# Side-chain changes in a minibinder for a DUF3168 domain-containing protein

Target, from a DUF3168 domain-containing protein: MTFFAVRDEIAEKLKEIPEFLKIYTPLNSVGVTEMSQVTPSAHVNFVRIDKKASAGRGSVNQIGQQWAVTVACRNAQSQMTDGRAVSDEAGLLAEKVIELLPGWQPQASRTALEFISVRDGYSPGFAYITIIFESQKFI

Starting binder, a 68-residue helical miniprotein: SLELEAARLVLKLSEAVKDSSGSRAEARERARRIIEEFARESPEARRSVQAYRFSLFLEVRILLSLLQ

Backbone model:
């Protein structure tokens, strides 16, 4: 599947981080719910396409495909009163992802992945850190 | 395929959230409506939304976090 090839390569690469008990993509998350997910885990999702530049007097367009890697950790009851413990576990895993992926070039990408940004987020019972990476494509 | 329908939905969500000038709450509600409307378009779209429910949940959270 060419459109999602980079997503799937990222998921395979993340298996090099043994602390993740599961690496999810949409392909293996059918029927999975927030409460049934395995943690610690990483989720790989397509986010968006951004046009970056035109070259060749408009005949070639550079686009960035953005991919999200979301680290998911179970938020223990004590973390509802002290968010530092949740951030520490998820943060350590996010650091491993940020050490692993930037500069690595998937076979389906014309460029190495570029680190773009990090966001954290929480829901009852879970901590999430989402890291955005970008691959370049010319069309 | 269900993956292609899910990708189409993600693109619709991305554009709708990017175009939102309102609050994060308004953008979340718009995203919810888009998902519901998409699910009504066809049995395949409905199955796609059901199958990818959790990844869509994460997708919406990601998109909302990117609001300026």

The target site is a face of strands, including His43 to Ile49 and Tyr128, bordered by helical Arg7 and Glu34 and by loops carrying Phe3, Phe4 and Pro26. The binder meets it with helices 1 and 3.

All structures and binding effects here are inferred by computation, not observed. Each trial changes binder residues in the template, the best design so far.

## Trial 1: arginine in place of Lys18

Problem: Lys18, on helix 1, forms a salt bridge with target Asp50. Is the arginine variant predicted to bind more weakly than the template, or more strongly?

Solution: Probably neither; the predictions are roughly equal, so the template stays. Arginine keeps the bridge, suggesting that either positive side chain serves.

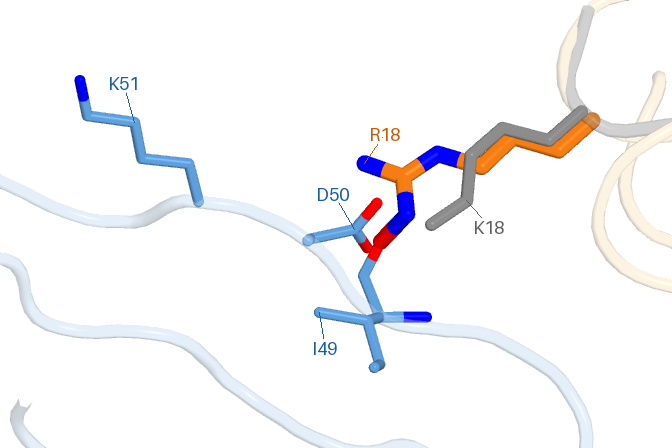
Arginine in place of Lys18 near target Asp50, with the old binder overlaid on the new pose (old side chain gray, new orange, target blue). Dashes in these pictures mark polar contacts in a single prediction; the discussion ignores those that don't recur across predictions.

## Trial 2: isoleucine in place of Leu58, asparagine in place of Arg61

Problem: On helix 3, Leu58 rests against target His43, while Arg61 grazes target Gly121, Tyr122 and Tyr128. Where does this variant stand relative to the template?

Solution: Ahead in predicted binding, and both changes carry forward. Ile58 still meets His43, and Asn61 has no lasting partner. Binder Ala7 and Ile62 gain target Phe46 and Asn45 respectively, while the Asp50 bridge and a hydrogen bond from binder Ser65 disappear. The helices may settle more closely, but neither change can be credited alone.

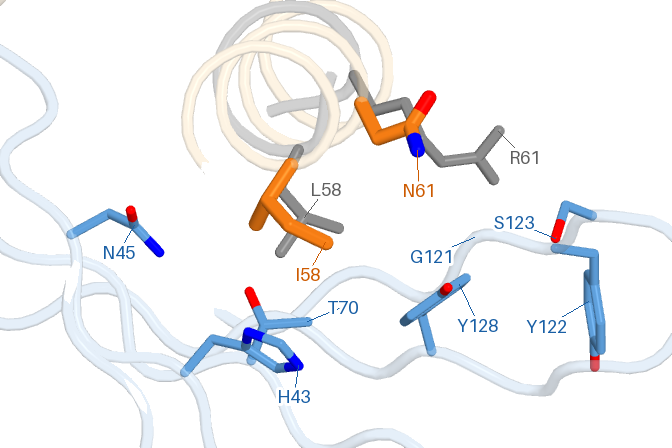
Changes to Ile58 and Asn61 near target His43 and Tyr128.

## Trial 3: methionine in place of Leu4

Problem: Leu4, early in helix 1, touches target Phe3. Is methionine an upgrade or a downgrade?

Solution: Neither; the prediction is a sideways move, and leucine stays. Met4 touches target Phe4 instead, apparently trading one hydrophobic contact for another.

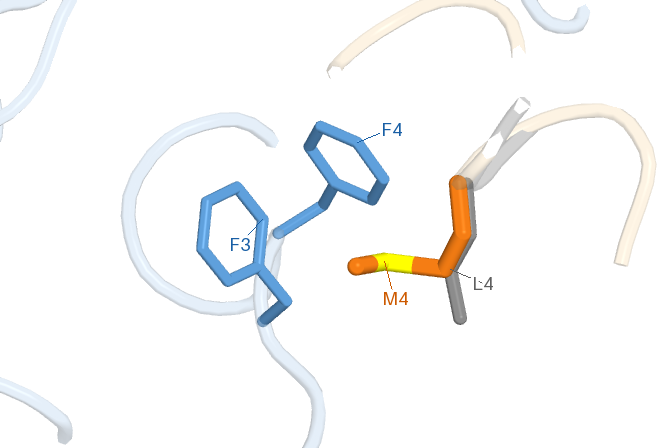
Methionine in place of Leu4 beside target Phe3 and Phe4.

## Trial 4: serine in place of Leu11, valine in place of Leu66

Problem: Leu11 lies against target Phe46, and Leu66, near the end of helix 3, against target Ile132. Is this variant expected to bind more weakly or more strongly?

Solution: More weakly, by prediction, so the template stays. The variant finds no reliable placement on the target. Shrinking two hydrophobic side chains together may remove too much packing, though their separate effects are unknown.

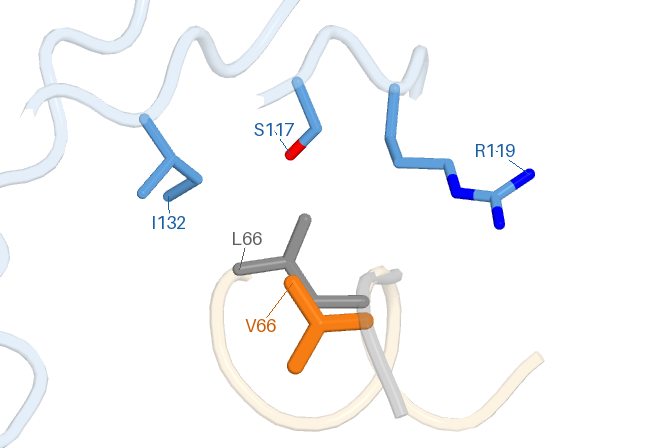
Valine in place of Leu66 near target Arg119 and Ile132.

## Trial 5: phenylalanine in place of Tyr52

Problem: Tyr52, on helix 3, leans on target Pro26. Where does the phenylalanine variant stand?

Solution: Ahead in predicted binding, making it the template. Phe52 keeps Pro26, binder Ile58 gains target Tyr128, and binder Lys18 moves away from the like charge of target Arg48. Aromatic rings stack well on proline, and the hydroxyl seems unnecessary.

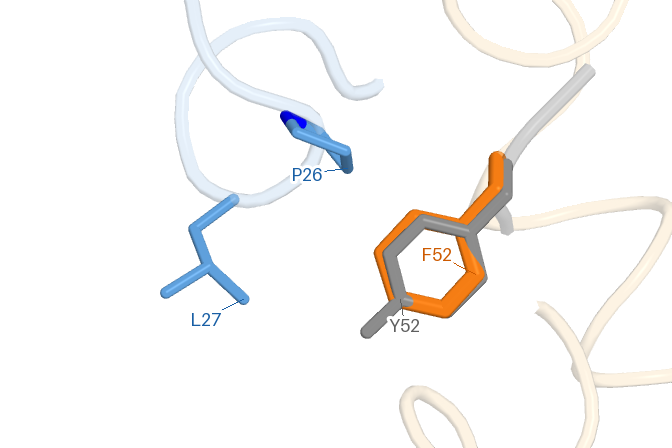
Phenylalanine in place of Tyr52 beside target Pro26 and Leu27.

## Trial 6: isoleucine in place of Asn61

Problem: Asn61 has no consistent contact with the target. Is isoleucine an upgrade or a downgrade?

Solution: A predicted upgrade, and it carries forward. Ile61 packs against target Tyr128, and binder Leu4 adds target Phe4. A branched hydrocarbon probably covers the tyrosine ring better than a polar amide can.

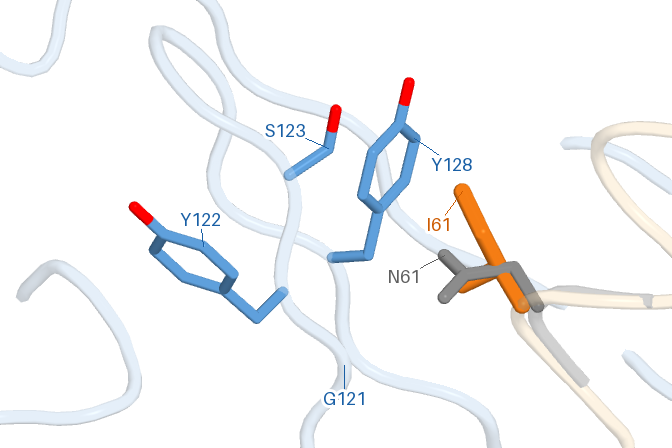
Isoleucine in place of Asn61 beside target Tyr128.

## Trial 7: glutamate in place of Pro43, tyrosine in place of Phe57, valine in place of Glu59

Problem: On helix 3, Pro43 lies off the interface, Phe57 touches target Glu34, and Glu59 touches target Asn45. Is this variant predicted to bind more weakly or more strongly?

Solution: More strongly, as modelled, and all three changes join the template. Tyr57 adds a hydrogen bond to Glu34, Val59 keeps Asn45, and Glu43 stays clear, while binder Leu66 loses target Ile132. The new bond and the removal of a charge at position 59 may both help; their shares cannot be separated.

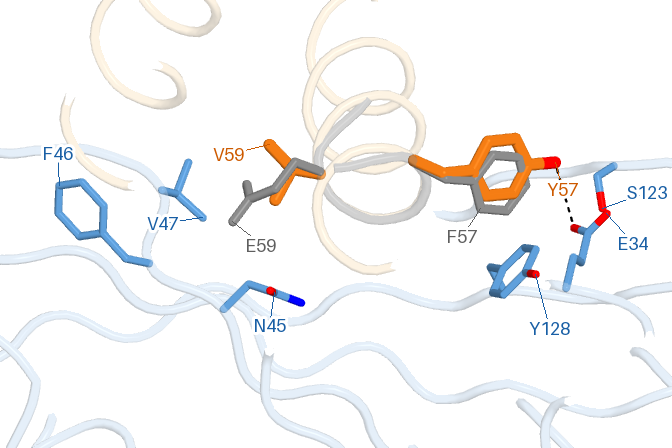
Changes to Tyr57 and Val59 near target Glu34 and Asn45.

## Trial 8: leucine in place of Ala31, lysine in place of Ala51

Problem: Ala31, on helix 2, has no target partner, and Ala51, on helix 3, just brushes target Val30. Where does this variant stand?

Solution: Ahead in predicted binding, so both changes are kept. Lys51 lies against Val30, Leu31 remains off the interface, and binder Ser14 gains a hydrogen bond to the backbone of target Val47. Lysine's long hydrocarbon stem may supply useful reach, though Leu31 could contribute through the fold.

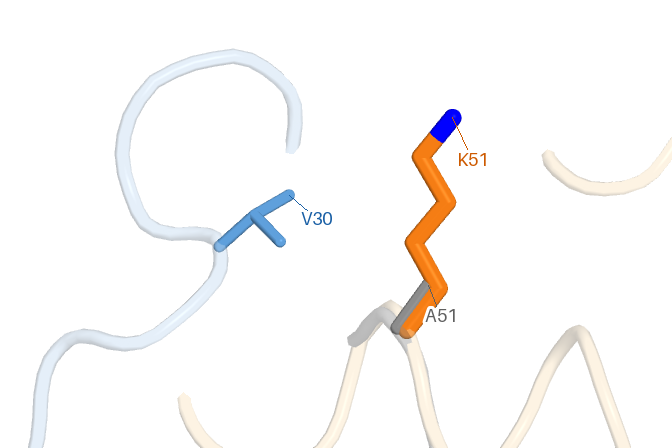
Lysine in place of Ala51 beside target Val30.

## Trial 9: isoleucine in place of Phe52

Problem: Phe52 rests on target Pro26. Is isoleucine an upgrade or a downgrade?

Solution: A predicted downgrade; phenylalanine stays. Ile52 loses Pro26, and helix 1 loses target Phe3, Phe4 and Arg48, although binder Ser55 gains a hydrogen bond to target Ser29. Hydrophobicity alone seems insufficient without a ring's shape and reach.

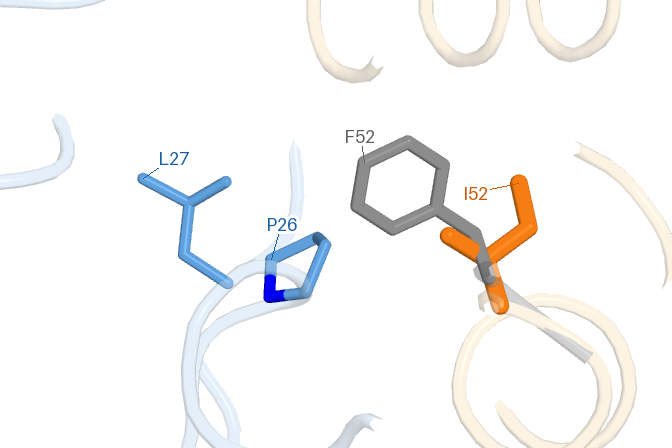
Isoleucine in place of Phe52 near target Pro26.

## Trial 10: histidines in place of Phe52 and Phe54

Problem: Phe52 meets target Pro26, while Phe54, also on helix 3, nestles among target Val32, Thr33, Glu34, Gln37 and His43. Is this variant expected to bind more weakly or more strongly?

Solution: Much more weakly, by prediction, and the template stays. His52 keeps Pro26, but His54 retains only Val32 and His43, and binder Leu4 loses both its phenylalanine partners. A smaller, more polar ring may fill the pocket around position 54 poorly, though either histidine could be responsible.

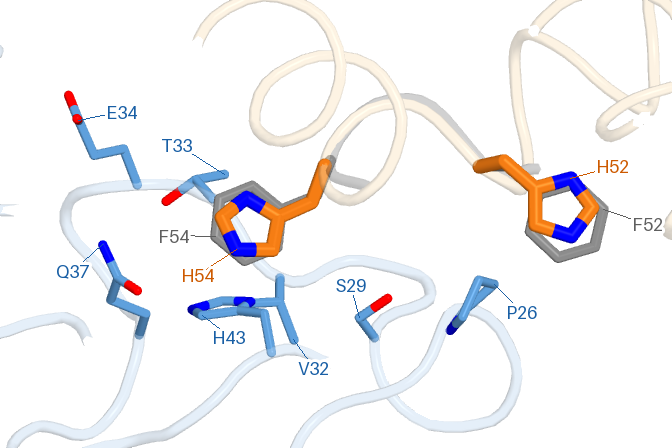
Histidines in place of Phe52 and Phe54 near target Pro26, Val32 and His43.

## Trial 11: methionine in place of Phe54

Problem: Phe54 fills the pocket between target Val32, Glu34 and His43. Where does the methionine variant stand?

Solution: Level in predicted binding, so phenylalanine stays. Met54 exchanges His43 for target Ser29 and keeps the other pocket contacts. A flexible hydrophobic chain can apparently replace the ring.

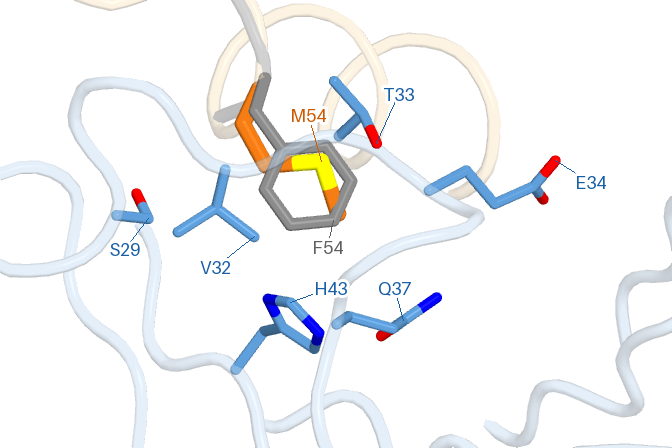
Methionine in place of Phe54 among target Ser29, Val32, Glu34 and Gln37.

## Trial 12: tryptophan in place of Phe54, tyrosine in place of Ser55

Problem: Phe54 occupies its pocket, and neighboring Ser55 touches target Pro26. Is this pair an upgrade or a downgrade?

Solution: A large predicted downgrade, and neither change is kept. No dependable arrangement of the complex emerges. Two enlarged side chains may crowd helix 3 off the target, but this trial cannot divide the blame.

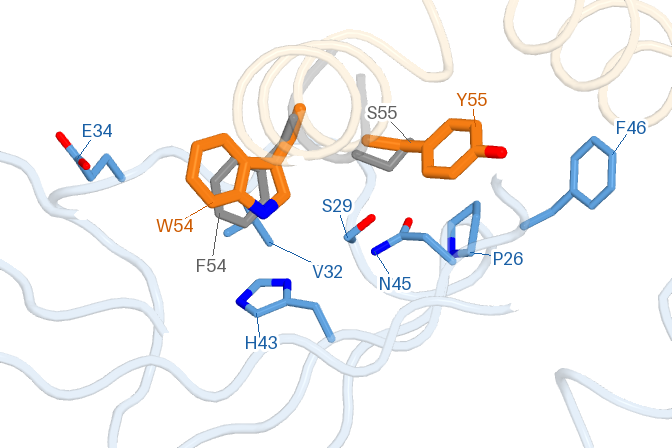
Changes to Trp54 and Tyr55 near target Pro26, Val32 and His43.

## Trial 13: lysine in place of Glu3, arginine in place of Phe54

Problem: Glu3, on helix 1, touches target Phe4 and Leu27 and forms a salt bridge with target Arg7. Phe54 sits in the pocket by target Val32. Is this variant predicted to bind more weakly or more strongly?

Solution: Far more weakly, as computed; the template stays. The binder's position becomes uncertain. Lys3 may repel Arg7, and Arg54 may bury a charge unfavorably despite nearby Glu34. Either could explain the result.

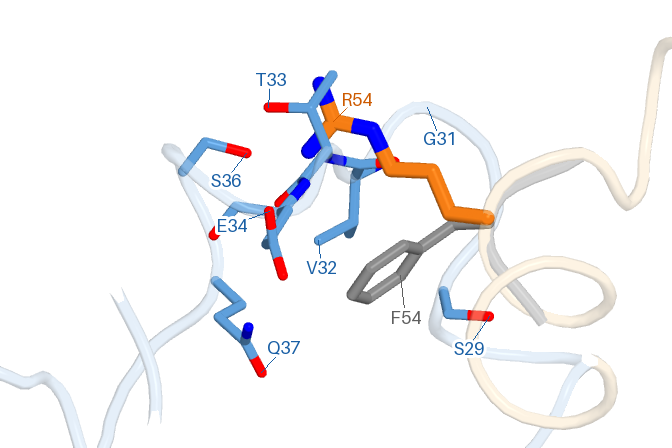
Arginine in place of Phe54 near target Val32 and Glu34, with the variant overlaid on the earlier pose.

## Trial 14: glutamine in place of Val59

Problem: Val59 sits against target Asn45. Where does the glutamine variant stand?

Solution: Behind in predicted binding, so valine stays. Gln59 hydrogen-bonds to the backbone of target Phe46, and helix 3 gains packing on target Asn45 and Ile132, but helix 1 loses target Phe3, Phe4 and Arg48. The longer polar chain may shift the binder, costing more than its bond returns.

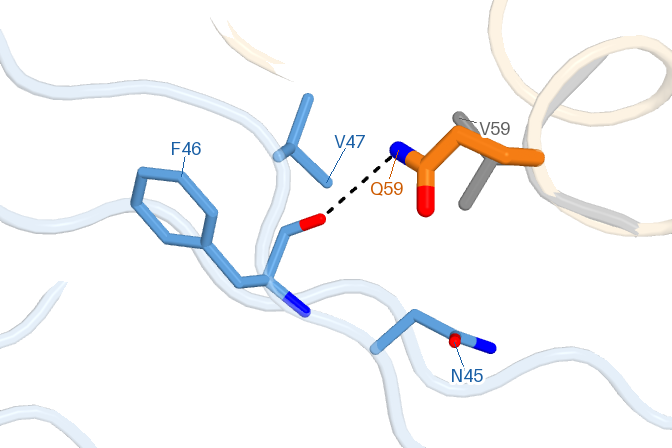
Glutamine in place of Val59 beside target Asn45 and Phe46.

## Trial 15: isoleucine in place of Val10, serine in place of Leu11

Problem: On helix 1, Val10 touches target Phe46 and Val47, and Leu11 touches target Phe46 and Arg48. Is this pair an upgrade or a downgrade?

Solution: Neither; predicted binding moves sideways, and the template stays. Ile10 keeps both partners, while Ser11 only skims Phe46. The larger isoleucine may compensate, or Leu11 may matter less than trial 4 suggests.

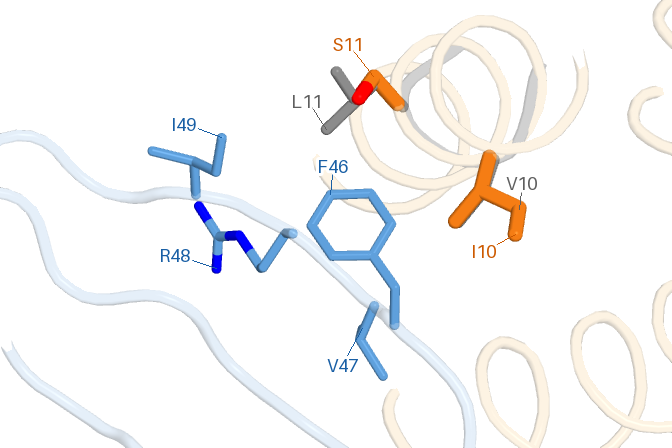
Changes to Ile10 and Ser11 near target Phe46, Val47 and Arg48.

## Trial 16: tryptophan in place of Phe54

Problem: Phe54 contacts target Val32 to Glu34, Gln37 and His43. With Ser55 left intact, is the tryptophan variant expected to bind more weakly or more strongly?

Solution: Much more weakly, by prediction, so phenylalanine stays. The variant has no trustworthy docking position. Tryptophan alone could therefore account for trial 12, probably because its double ring is too large for the pocket.

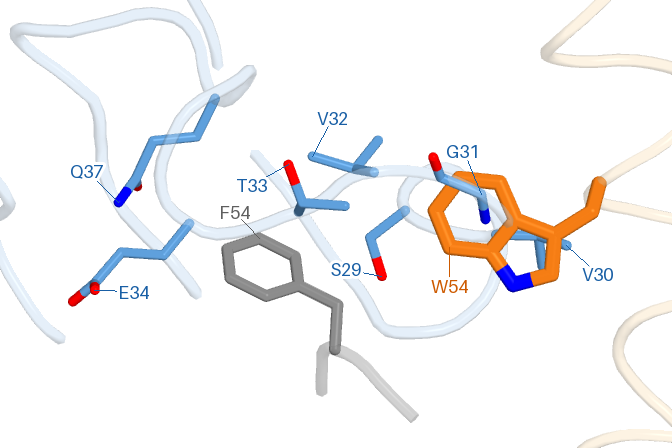
Tryptophan in place of Phe54 near target Val32 and Glu34, with the variant overlaid on the earlier pose.

## Trial 17: lysine in place of Tyr57

Problem: Tyr57 lies along target Glu34 and hydrogen-bonds to it. Where does the lysine variant stand?

Solution: Level in predicted binding; tyrosine stays. Lys57 also lies along Glu34 and forms a salt bridge with it. Either long side chain seems able to satisfy the carboxylate.

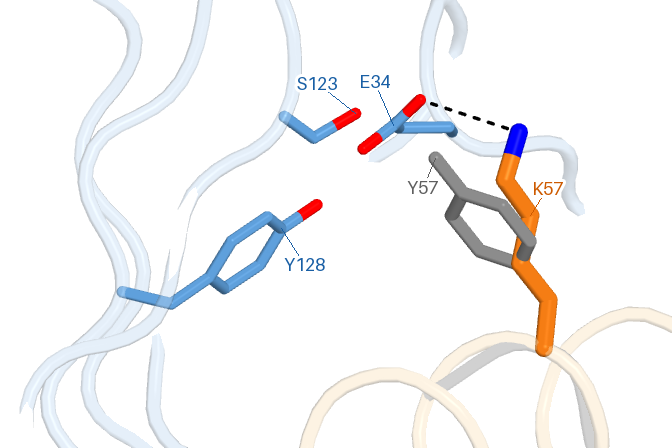
Lysine in place of Tyr57 beside target Glu34.

## Trial 18: asparagine in place of Tyr57, threonine in place of Ile58

Problem: Tyr57 bonds to target Glu34, and Ile58 spans target His43 and Tyr128. Is this pair an upgrade or a downgrade?

Solution: A steep predicted downgrade, leaving the template unchanged. Asn57 loses Glu34, as does binder Phe54, and Thr58 keeps only His43. Asparagine is probably too short and threonine too small and polar, though neither is tested alone.

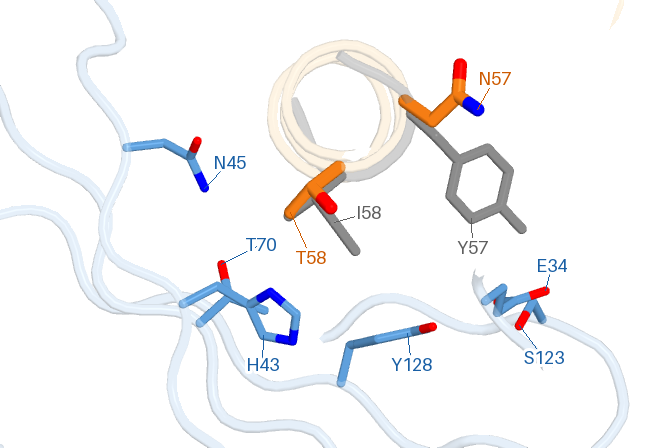
Changes to Asn57 and Thr58 near target Glu34, His43 and Tyr128.

## Trial 19: tyrosine in place of Ala6, isoleucine in place of Val10 and Lys51

Problem: Ala6, on helix 1, has no steady partner. Val10 touches target Phe46 and Val47, and Lys51 touches target Val30. Is this variant predicted to bind more weakly or more strongly?

Solution: More weakly, as modelled, and the template stays. Tyr6 reaches target Pro26 and both isoleucines keep the existing partners, but binder Leu4 loses target Phe3 and Phe4. The added ring may displace helix 1, although the contacts do not single out a cause.

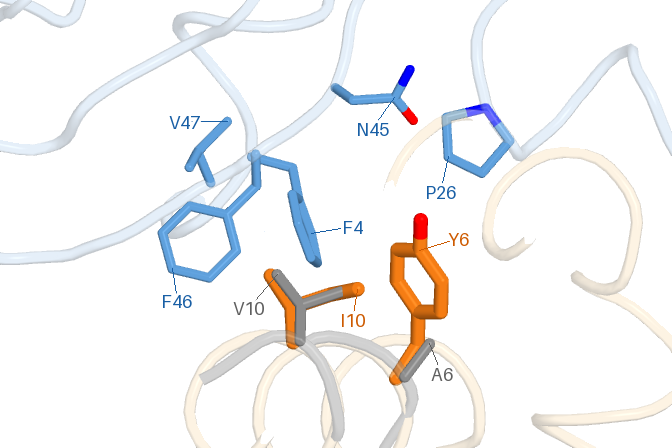
Changes to Tyr6 and Ile10 near target Pro26, Phe46 and Val47.

## The final design

The best design comes from trial 8 and is predicted to bind far better than the starting binder, with a confidently modelled interface.

Final binder: SLELEAARLVLKLSEAVKDSSGSRAEARERLRRIIEEFARESEEARRSVQKFRFSLYIVVIILLSLLQ

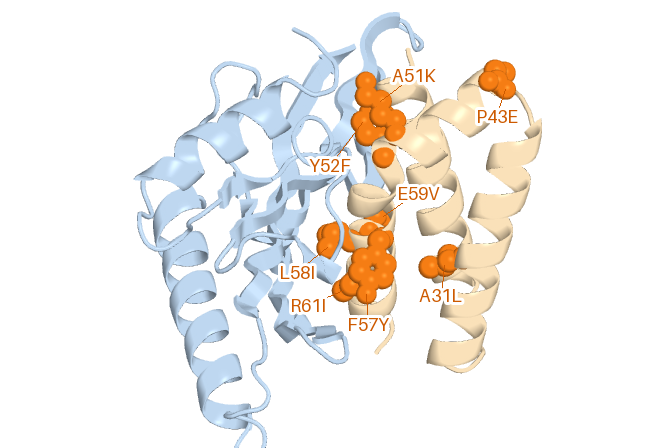
The final complex, with the target pale blue, the binder pale orange, and side chains that differ from the start as orange spheres.

## What this target wants from a binder

On helix 3, the predictions favor phenylalanine or methionine at position 54, in the pocket by target Val32 and Glu34, and phenylalanine at 52 against target Pro26. They favor tyrosine or lysine at 57 to engage Glu34, isoleucines at 58 and 61 over target Tyr128, and compact valine at 59 beside target Asn45. Lys51 covers target Val30, though its benefit is not isolated, and Ile62 rests on target Ala68 and Thr130.

On helix 1, the favored design pairs Glu3 with target Arg7, sets hydrophobic residues at 4, 7 and 10 against target Phe3, Phe4 and Phe46, and bonds Ser14 to the backbone of target Val47.

The predictions disfavor tryptophan at 54, isoleucine at 52 and glutamine at 59. Combined changes also warn against histidine or arginine at 54, a positive charge at 3, and short polar residues at 57 and 58. Several variants with weaker predicted binding gain a contact while Leu4 loses its partners, so the favored changes are those that keep both helices seated.